# Editing a minibinder against a CdiA tRNA nuclease domain protein

Our target is a tRNA nuclease CdiA C-terminal domain-containing protein from Paenibacillus.

Target sequence: MPEKNSHLTTPDPIVMNKDVCESIVYDFLKEKGFQFKAVDSRNDADLCALKSGYKLLVETRGNQAKAHNADTVFDSAQLSIHLAEQVQVLLKLFDPERSILVLANPDIPRIQKQVASIYKALEHLKIVCFWVQPNGTIRVQYPTILSEYMRLLDLS

Starting binder: SSSRSSSSRARSSSSREEVRVLAEAAEELMREIEEDARSGDSRAAARKVLQLLSVLAALLLQGDPEGESIFRRFIERFEELLRELS

Co-folded model of the target and the binder:
């Protein structure tokens, strides 16, 4: 059940739908020198970005639907289901020798908390997290084992 | 060496046992999530969904062909379950 953000004990500081979040990621990666490959929404991640022989597969979610007004956000149970769906898509694409898997979400405490609860699994899966802000800034969180790749891709 | 051979067999047996344990955990979690959803306890269902995700990740990370086969069957069932919960 969606909630009114203004009614939450701690309102989300950012409200954006999936398409807005994805657009910011697209622009960020484009500025970093990535080129994009066409994707099949049924069988691929939301974005497929290529740079220097590396492939990023990005799955993106928002904290509201497109039809929601500015004060409407997903409740925490919905956010958990959406996170599970997001990771499930990436697990179906799991091939660490061929691609780097990326979760992209609005940089908000409610999602940060849920990601933290499964971060050990994400770290072992070598999944990178993009924390998206409306000003186009992206905070990149990654397992230490990926540090050289992130440096080479200008994502550290 | 016979120690290496014994270790290899033990690793294969240990790997099969871990895959079996993980598969049982995944099946139990799926059943529990379905029960939580039917009873309207969406908080409990959502919490267990994240736990199931971690179990499926562990199946995939085993690197065992049997574990990967089981993962592929569970991941499709999981996708359907997630659609019903969303």
């Amino acid at each position: 059940m969606p909630e009114k953000n203004s009614h939450l004990t701690t309102p989300d500081p950012i409200v954006m739908n999936k398409d807005v979040c994805e657009s910011i990621v697209y622009d960020f990666l484009k500025e970093k020198g990535f080129q994009f490959k066409a994707v099949d929404s049924r069988n691929d991640a939301d974005l497929c970005a290529l740079k220097s022989g590396y492939k990023l597969l990005v799955e993106t979610r928002g904290n509201q639907a497109k039809a929601h007004n500015a004060d409407t956000v997903f409740d925490s149970a919905q956010l958990s289901i959406h996170l599970a769906e997001q990771v499930q898509v990436l697990l179906k694409l799991f091939d660490p020798e061929r691609s780097i898997l990326v979760l992209a979400n609005p940089d908000i405490p409610r999602i940060q908390k849920q990601v933290a609860s499964i971060y050990k699994a994400l770290e072992h899966l070598k999944i990178v997290c993009f924390w998206v802000q409306p000003n186009g800034t992206i905070r990149v969180q990654y397992p230490t084992i990926l540090s050289e790749y992130m440096r080479l891709l200008d994502l550290s | 060496s016979s120690s290496r051979s014994s270790s290899s067999r033990a690793r294969s047996s240990s790997s099969r046992e871990e895959v079996r344990v993980l598969a049982e955990a995944a099946e139990e979690l799926m059943r529990e999530i379905e029960e939580d959803a039917r009873s309207g306890d969406s908080r409990a269902a959502a919490r267990k969904v994240l736990q199931l995700l971690s179990v499926l990740a562990a199946l995939l990370l085993q690197g065992d062909p049997e574990g990967e086969s089981i993962f592929r069957r569970f991941i499709e069932r999981f996708e359907e379950l997630l659609r019903e919960l969303s």

Every structure and outcome here is a model's prediction, untested by experiment.

## Trial 1

We begin with three binder edits: lysine in place of Leu50, methionine in place of Leu60 and leucine in place of Glu79. On the target, Leu50 touches Ser80 and Leu83, Leu60 touches Phe94, and Glu79 meets Gln88 and forms a salt bridge with Lys92.

If we make these edits, the binder is predicted to bind far worse. No reliable pose emerges, though burying a charged lysine is one plausible cost. We keep the starting design.

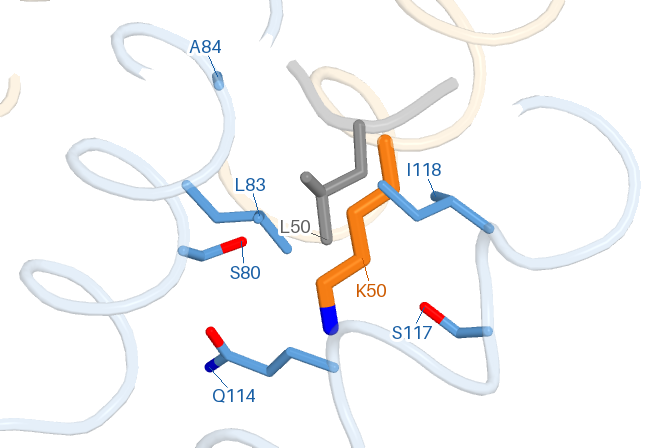
Lysine (new, orange) in place of Leu50 (old, gray), with target residues in blue, including Ser80, Leu83 and Ile118. Each close-up shows one of several predicted models, with close polar atoms joined by dashes; the text counts only contacts that most of the models share.

## Trial 2

Now we try glutamate in place of Leu60, phenylalanine in place of Leu61 and glutamine in place of Glu79. The leucines cover the target's Phe94, His124 and Leu125, while Glu79 pairs with its Lys92.

Predicted binding after these edits is far weaker. The binder's placement is uncertain, but a charge beside the target's Phe94 may be unwelcome.

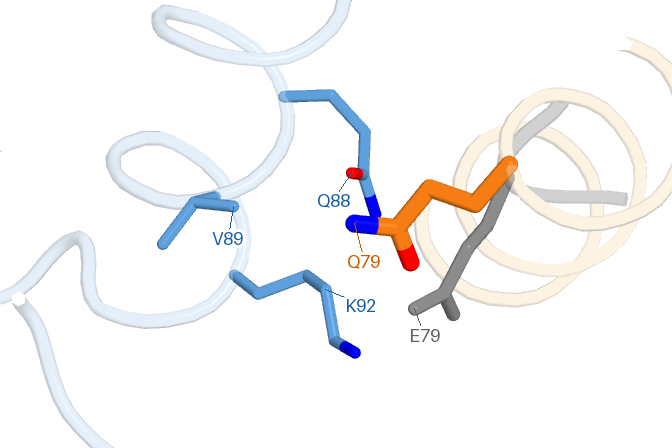
Glutamine in place of Glu79, overlaid on the earlier pose, near target Gln88 and Lys92.

## Trial 3

Next come serine in place of Phe78 and histidine in place of Leu85. The originals, in the binder's third helix, rest against the target's Gln88 and Ile81 respectively.

Serine and histidine together: a far worse predicted binder. We have no dependable structure, but both edits trade hydrophobic side chains for polar ones, which probably weakens packing.

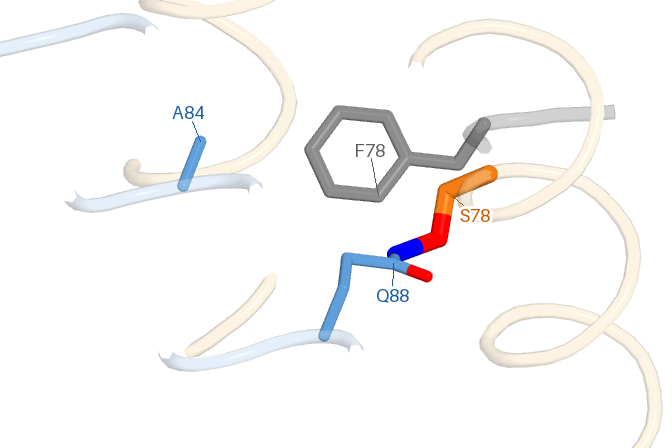
Serine in place of Phe78, near target Ala84 and Gln88.

## Trial 4

Consider glutamine in place of Leu61, histidine in place of Phe78 and phenylalanine in place of Leu82. Leu61 meets the target's His124 and Leu125, Phe78 its Gln88, and Leu82 its Ala84, Glu85 and Gln88.

The computed verdict on binding: greatly worsened. Without a trustworthy pose, contacts cannot tell us why.

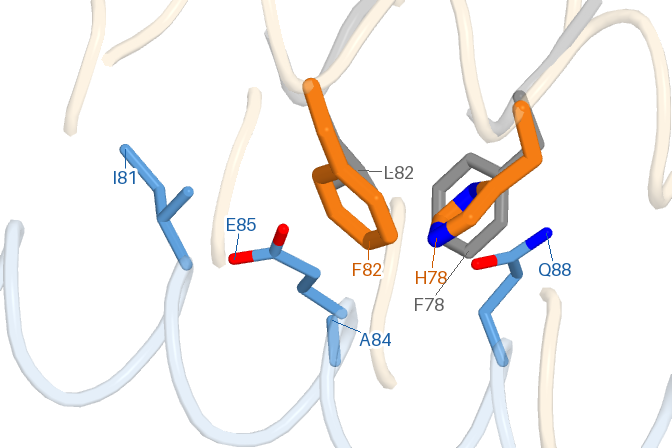
Phenylalanine in place of Leu82 and histidine in place of Phe78, near target Ala84, Glu85 and Gln88.

## Trial 5

What about phenylalanine in place of both Leu50 and Leu82, with isoleucine in place of Phe78? The originals line the target helix from Ser80 to Gln88.

With these edits, we expect the binder to bind far worse. Phe50 adds the target's Ala84 and Ile118, and Phe82 shifts toward its Ile81. But the binder's Ala46, Val49 and Leu61 lose the target's Ala77, Ile81 and Leu125 respectively. Perhaps the new rings gain local contact by pushing other parts away.

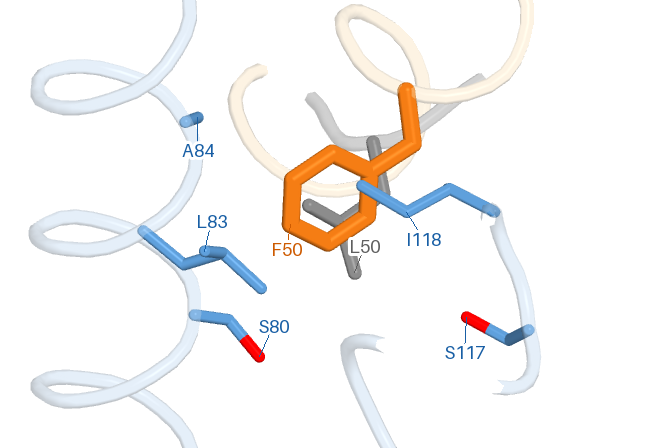
Phenylalanine in place of Leu50, near target Ser80, Leu83, Ala84 and Ile118.

## Trial 6

Here we have methionine in place of Leu53, phenylalanine in place of Leu61 and phenylalanine in place of Ile75. Leu53 touches the target's Ala84 and Val87, Leu61 its His124 and Leu125, and Ile75 its Gln88, Leu91 and Lys92.

Modelled binding afterward is much weaker. Phe75 keeps the same partners, but Met53 loses Ala84 and Phe61 loses Leu125. The binder's Leu60 and Phe71 also leave the target's Phe94 and Leu91, suggesting that added bulk props this end open.

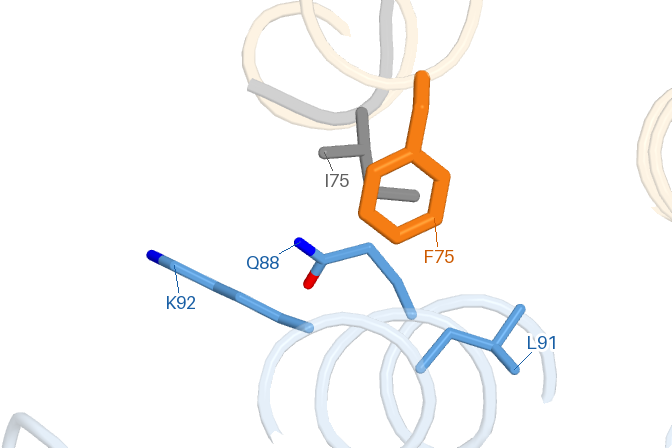
Phenylalanine in place of Ile75, near target Gln88, Leu91 and Lys92.

## Trial 7

Now isoleucine goes in place of Ala46, Ala57 and Phe78, which touch the target's Ala77, Leu125 and Gln88 respectively.

Three isoleucines: a worse binder, by prediction. Ile57 adds the target's Leu91 and Ala121, and Ile46 moves to its Ser80 and Ile81, but Ile78 only grazes Gln88. The binder's Val49 and Leu85 both lose Ile81, so the new contacts may come at the expense of better ones.

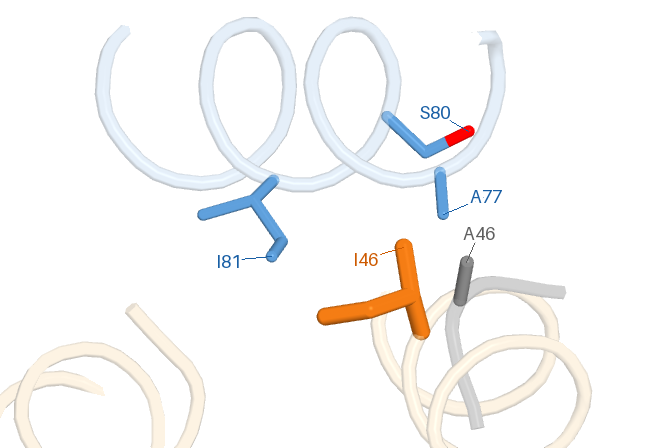
Isoleucine in place of Ala46, near target Ala77, Ser80 and Ile81.

## Trial 8

Still on the starting design, we put glycine in place of Ala46 and asparagine in place of Ser86. Ala46 sits against the target's Ala77, and Ser86, at the binder's tip, just brushes its Ile81.

The predicted verdict on binding: improved. Asn86 hydrogen-bonds to the target's His82 and Glu85, while Gly46 makes little contact and the binder's Val49 loses Ile81. The longer amide side chain may drive the gain, though we cannot separate the edits. Both carry forward into the best design so far.

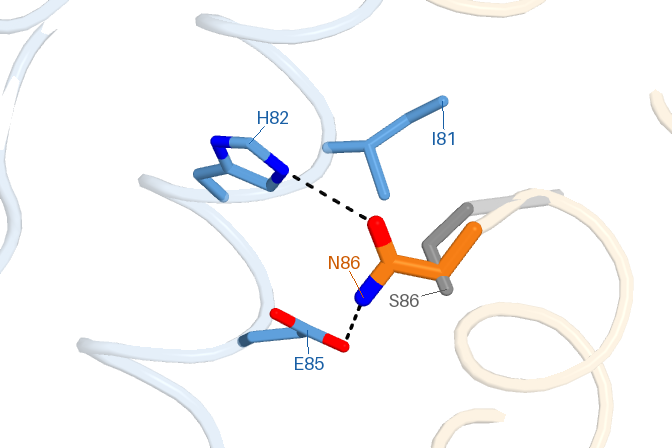
Asparagine in place of Ser86, near target Ile81, His82 and Glu85.

## Trial 9

We next try phenylalanine in place of Leu61, histidine in place of Leu82 and methionine in place of Leu85. Leu61 covers the target's His124 and Leu125; the other leucines cover its Ile81, Ala84, Glu85 and Gln88.

If these go in, the binder is expected to bind far worse. No pose is convincing, so we can only suspect that the leucines fit better.

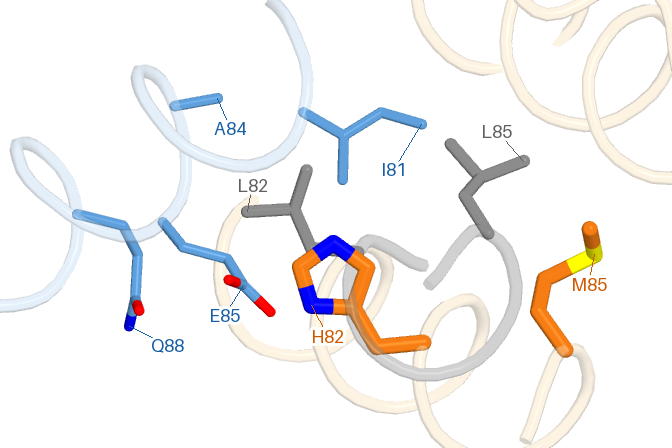
Histidine in place of Leu82 and methionine in place of Leu85, overlaid on the earlier pose, near target Ile81, Ala84, Glu85 and Gln88.

## Trial 10

Take leucine in place of Ser54, in the binder's second helix. The serine scarcely reaches the target's Ile118 and Ala121.

Predicted binding after this edit is stronger. Leu54 nestles against Ile118, and the binder's Val49 regains the target's Ile81, although Leu50 lets go of the target's Gln114. Here we can credit a single edit, probably because a longer, nonpolar side chain covers hydrophobic surface that serine leaves open. We keep it.

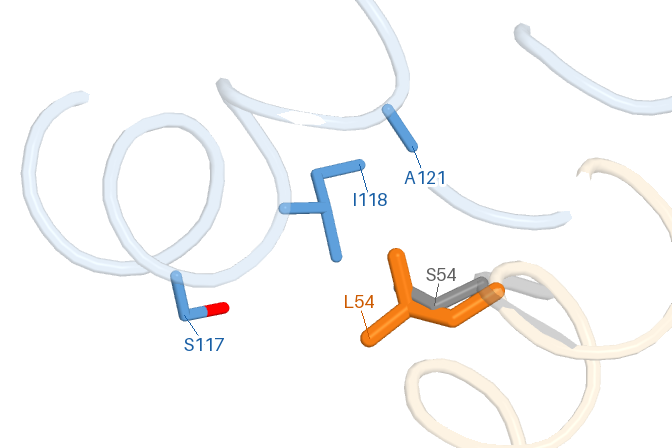
Leucine in place of Ser54, near target Ser117, Ile118 and Ala121.

## Trial 11

Now comes leucine in place of Arg43, with tyrosine in place of both Leu85 and Asn86. Arg43 skims the target's Ala77, Leu85 touches its Ile81, and Asn86 hydrogen-bonds to its His82 and Glu85.

Leucine and two tyrosines: a much worse predicted binder. Leu43 stays marginal, Tyr85 finds no lasting contact, and Tyr86 leans on Ile81 without the hydrogen bonds. The binder's Leu82 also loses the target's Ala84 and Gln88. The rings may be too large here.

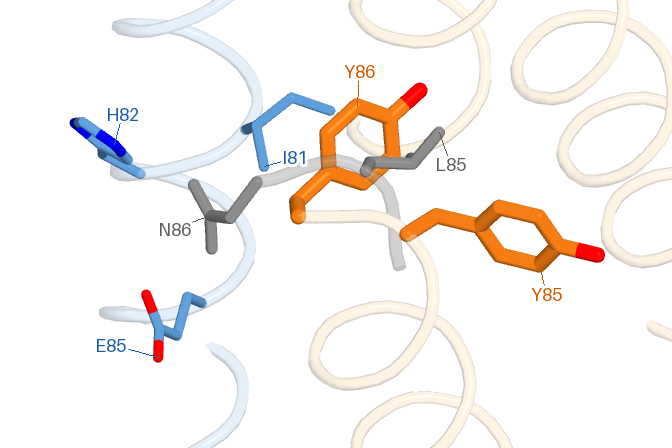
Tyrosine in place of Leu85 and Asn86, near target Ile81, His82 and Glu85.

## Trial 12

Suppose we put arginine in place of Leu61 and leucine in place of Phe71. Leu61 lies against the target's His124 and Leu125, and Phe71 against its Leu91.

The modelled verdict on binding: sharply worsened. Arg61 gains a backbone hydrogen bond with His124 but loses Leu125, and Leu71 no longer holds Leu91. New contacts apparently fail to repay the lost hydrophobic packing.

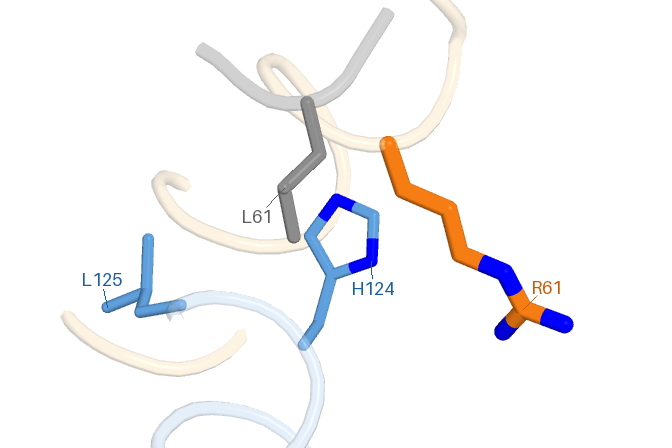
Arginine in place of Leu61, near target His124 and Leu125.

## Trial 13

Next is isoleucine in place of Val49, with serine in place of Leu61. Val49 now touches the target's Ser80, Ile81 and Ala84, and Leu61 its His124 and Leu125.

Make these edits, and the binder is predicted to bind far worse. Ile49 only brushes its partners, Ser61 hydrogen-bonds to His124 but gives up Leu125, and the binder's Leu85 loses Ile81. Both ends of the interface seem to loosen.

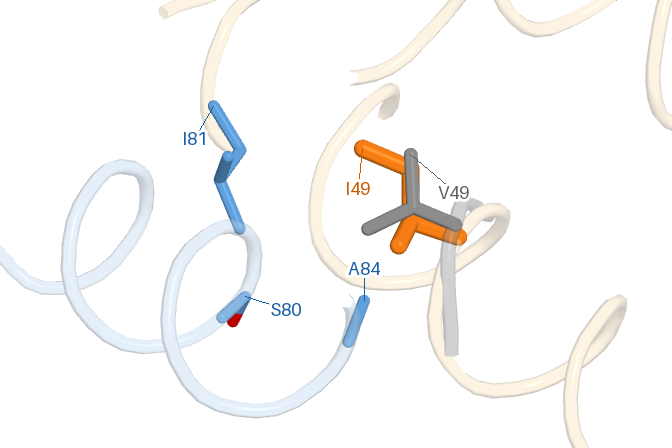
Isoleucine in place of Val49, near target Ser80, Ile81 and Ala84.

## Trial 14

Now we try valine in place of Ala45, valine in place of Leu53 and alanine in place of Glu79. Ala45 has no stable target partner, Leu53 currently touches the target's Val87, and Glu79 meets its Gln88 and pairs with its Lys92.

Computed binding after these edits is stronger. Val45 reaches the target's Ile81, Val53 fits against its Ala84 and Val87, and Ala79 keeps Gln88 without the salt bridge. Snugger hydrophobic packing is a likely reason, though no edit is isolated. All three join the best design so far.

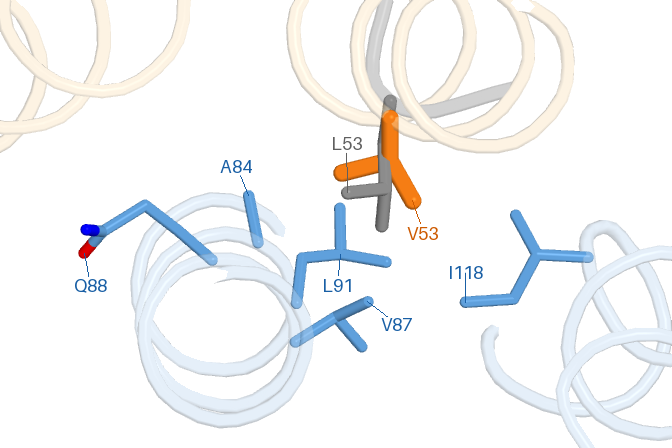
Valine in place of Leu53, near target Ala84, Val87 and Gln88.

## Trial 15

Consider glutamate in place of Ser6, in the binder's first helix, where the serine makes no sustained target contact.

Glutamate here: essentially no change in predicted binding. It does not engage the target either, which probably explains the result. We keep the serine.

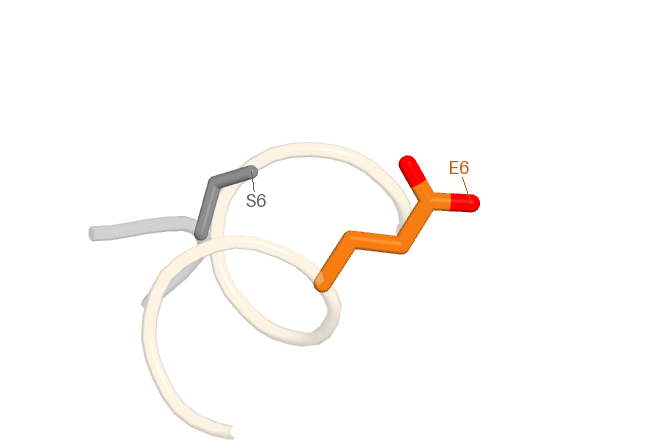
Glutamate in place of Ser6, with the old binder overlaid on the new pose and no target residue near enough to draw.

## What this target wants

The best design overall comes from trial 14 and is predicted to bind far better than the start. It carries Val45, Gly46, Val53, Leu54, Ala79 and Asn86.

Final binder: SSSRSSSSRARSSSSREEVRVLAEAAEELMREIEEDARSGDSRAVGRKVLQLVLVLAALLLQGDPEGESIFRRFIERFAELLRELN

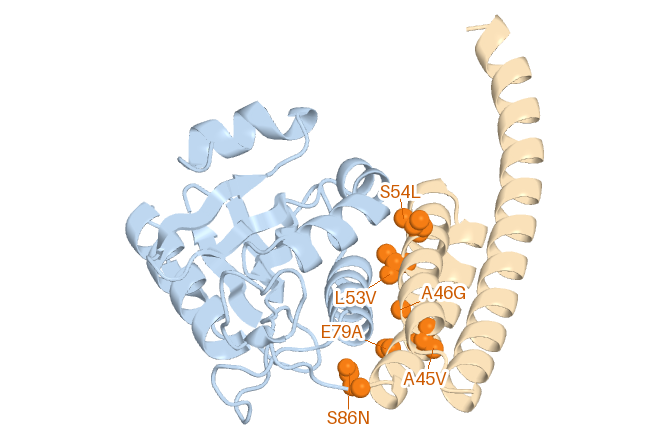
The final complex, with the target pale blue, the binder pale orange and side chains that differ from the start as orange spheres.

The predictions favor a closely fitted hydrophobic face. On the binder's second helix, that means compact valines at 45, 49 and 53 against the target's Ile81, Ala84 and Val87, and leucines at 50 and 54 against its Ile118. The binder's Ala57, Leu60 and Leu61 cover the target's Phe94, His124 and Leu125.

On the third helix, they favor keeping Phe71, Ile75, Phe78, Leu82 and Leu85 along the target helix from Ile81 to Lys92. Polar contacts sit alongside: the binder's Asn86 hydrogen-bonds to the target's His82 and Glu85, and the binder's Glu76 now pairs with the target's Lys92. Binder positions 46 and 79 can be small.

The predictions disfavor polar or charged replacements on the hydrophobic face, and rings in place of its leucines or isoleucine. Every trial replacing the binder's Leu61, Phe78, Leu82 or Leu85 fares worse, although each includes other edits, so we cannot blame any one position alone.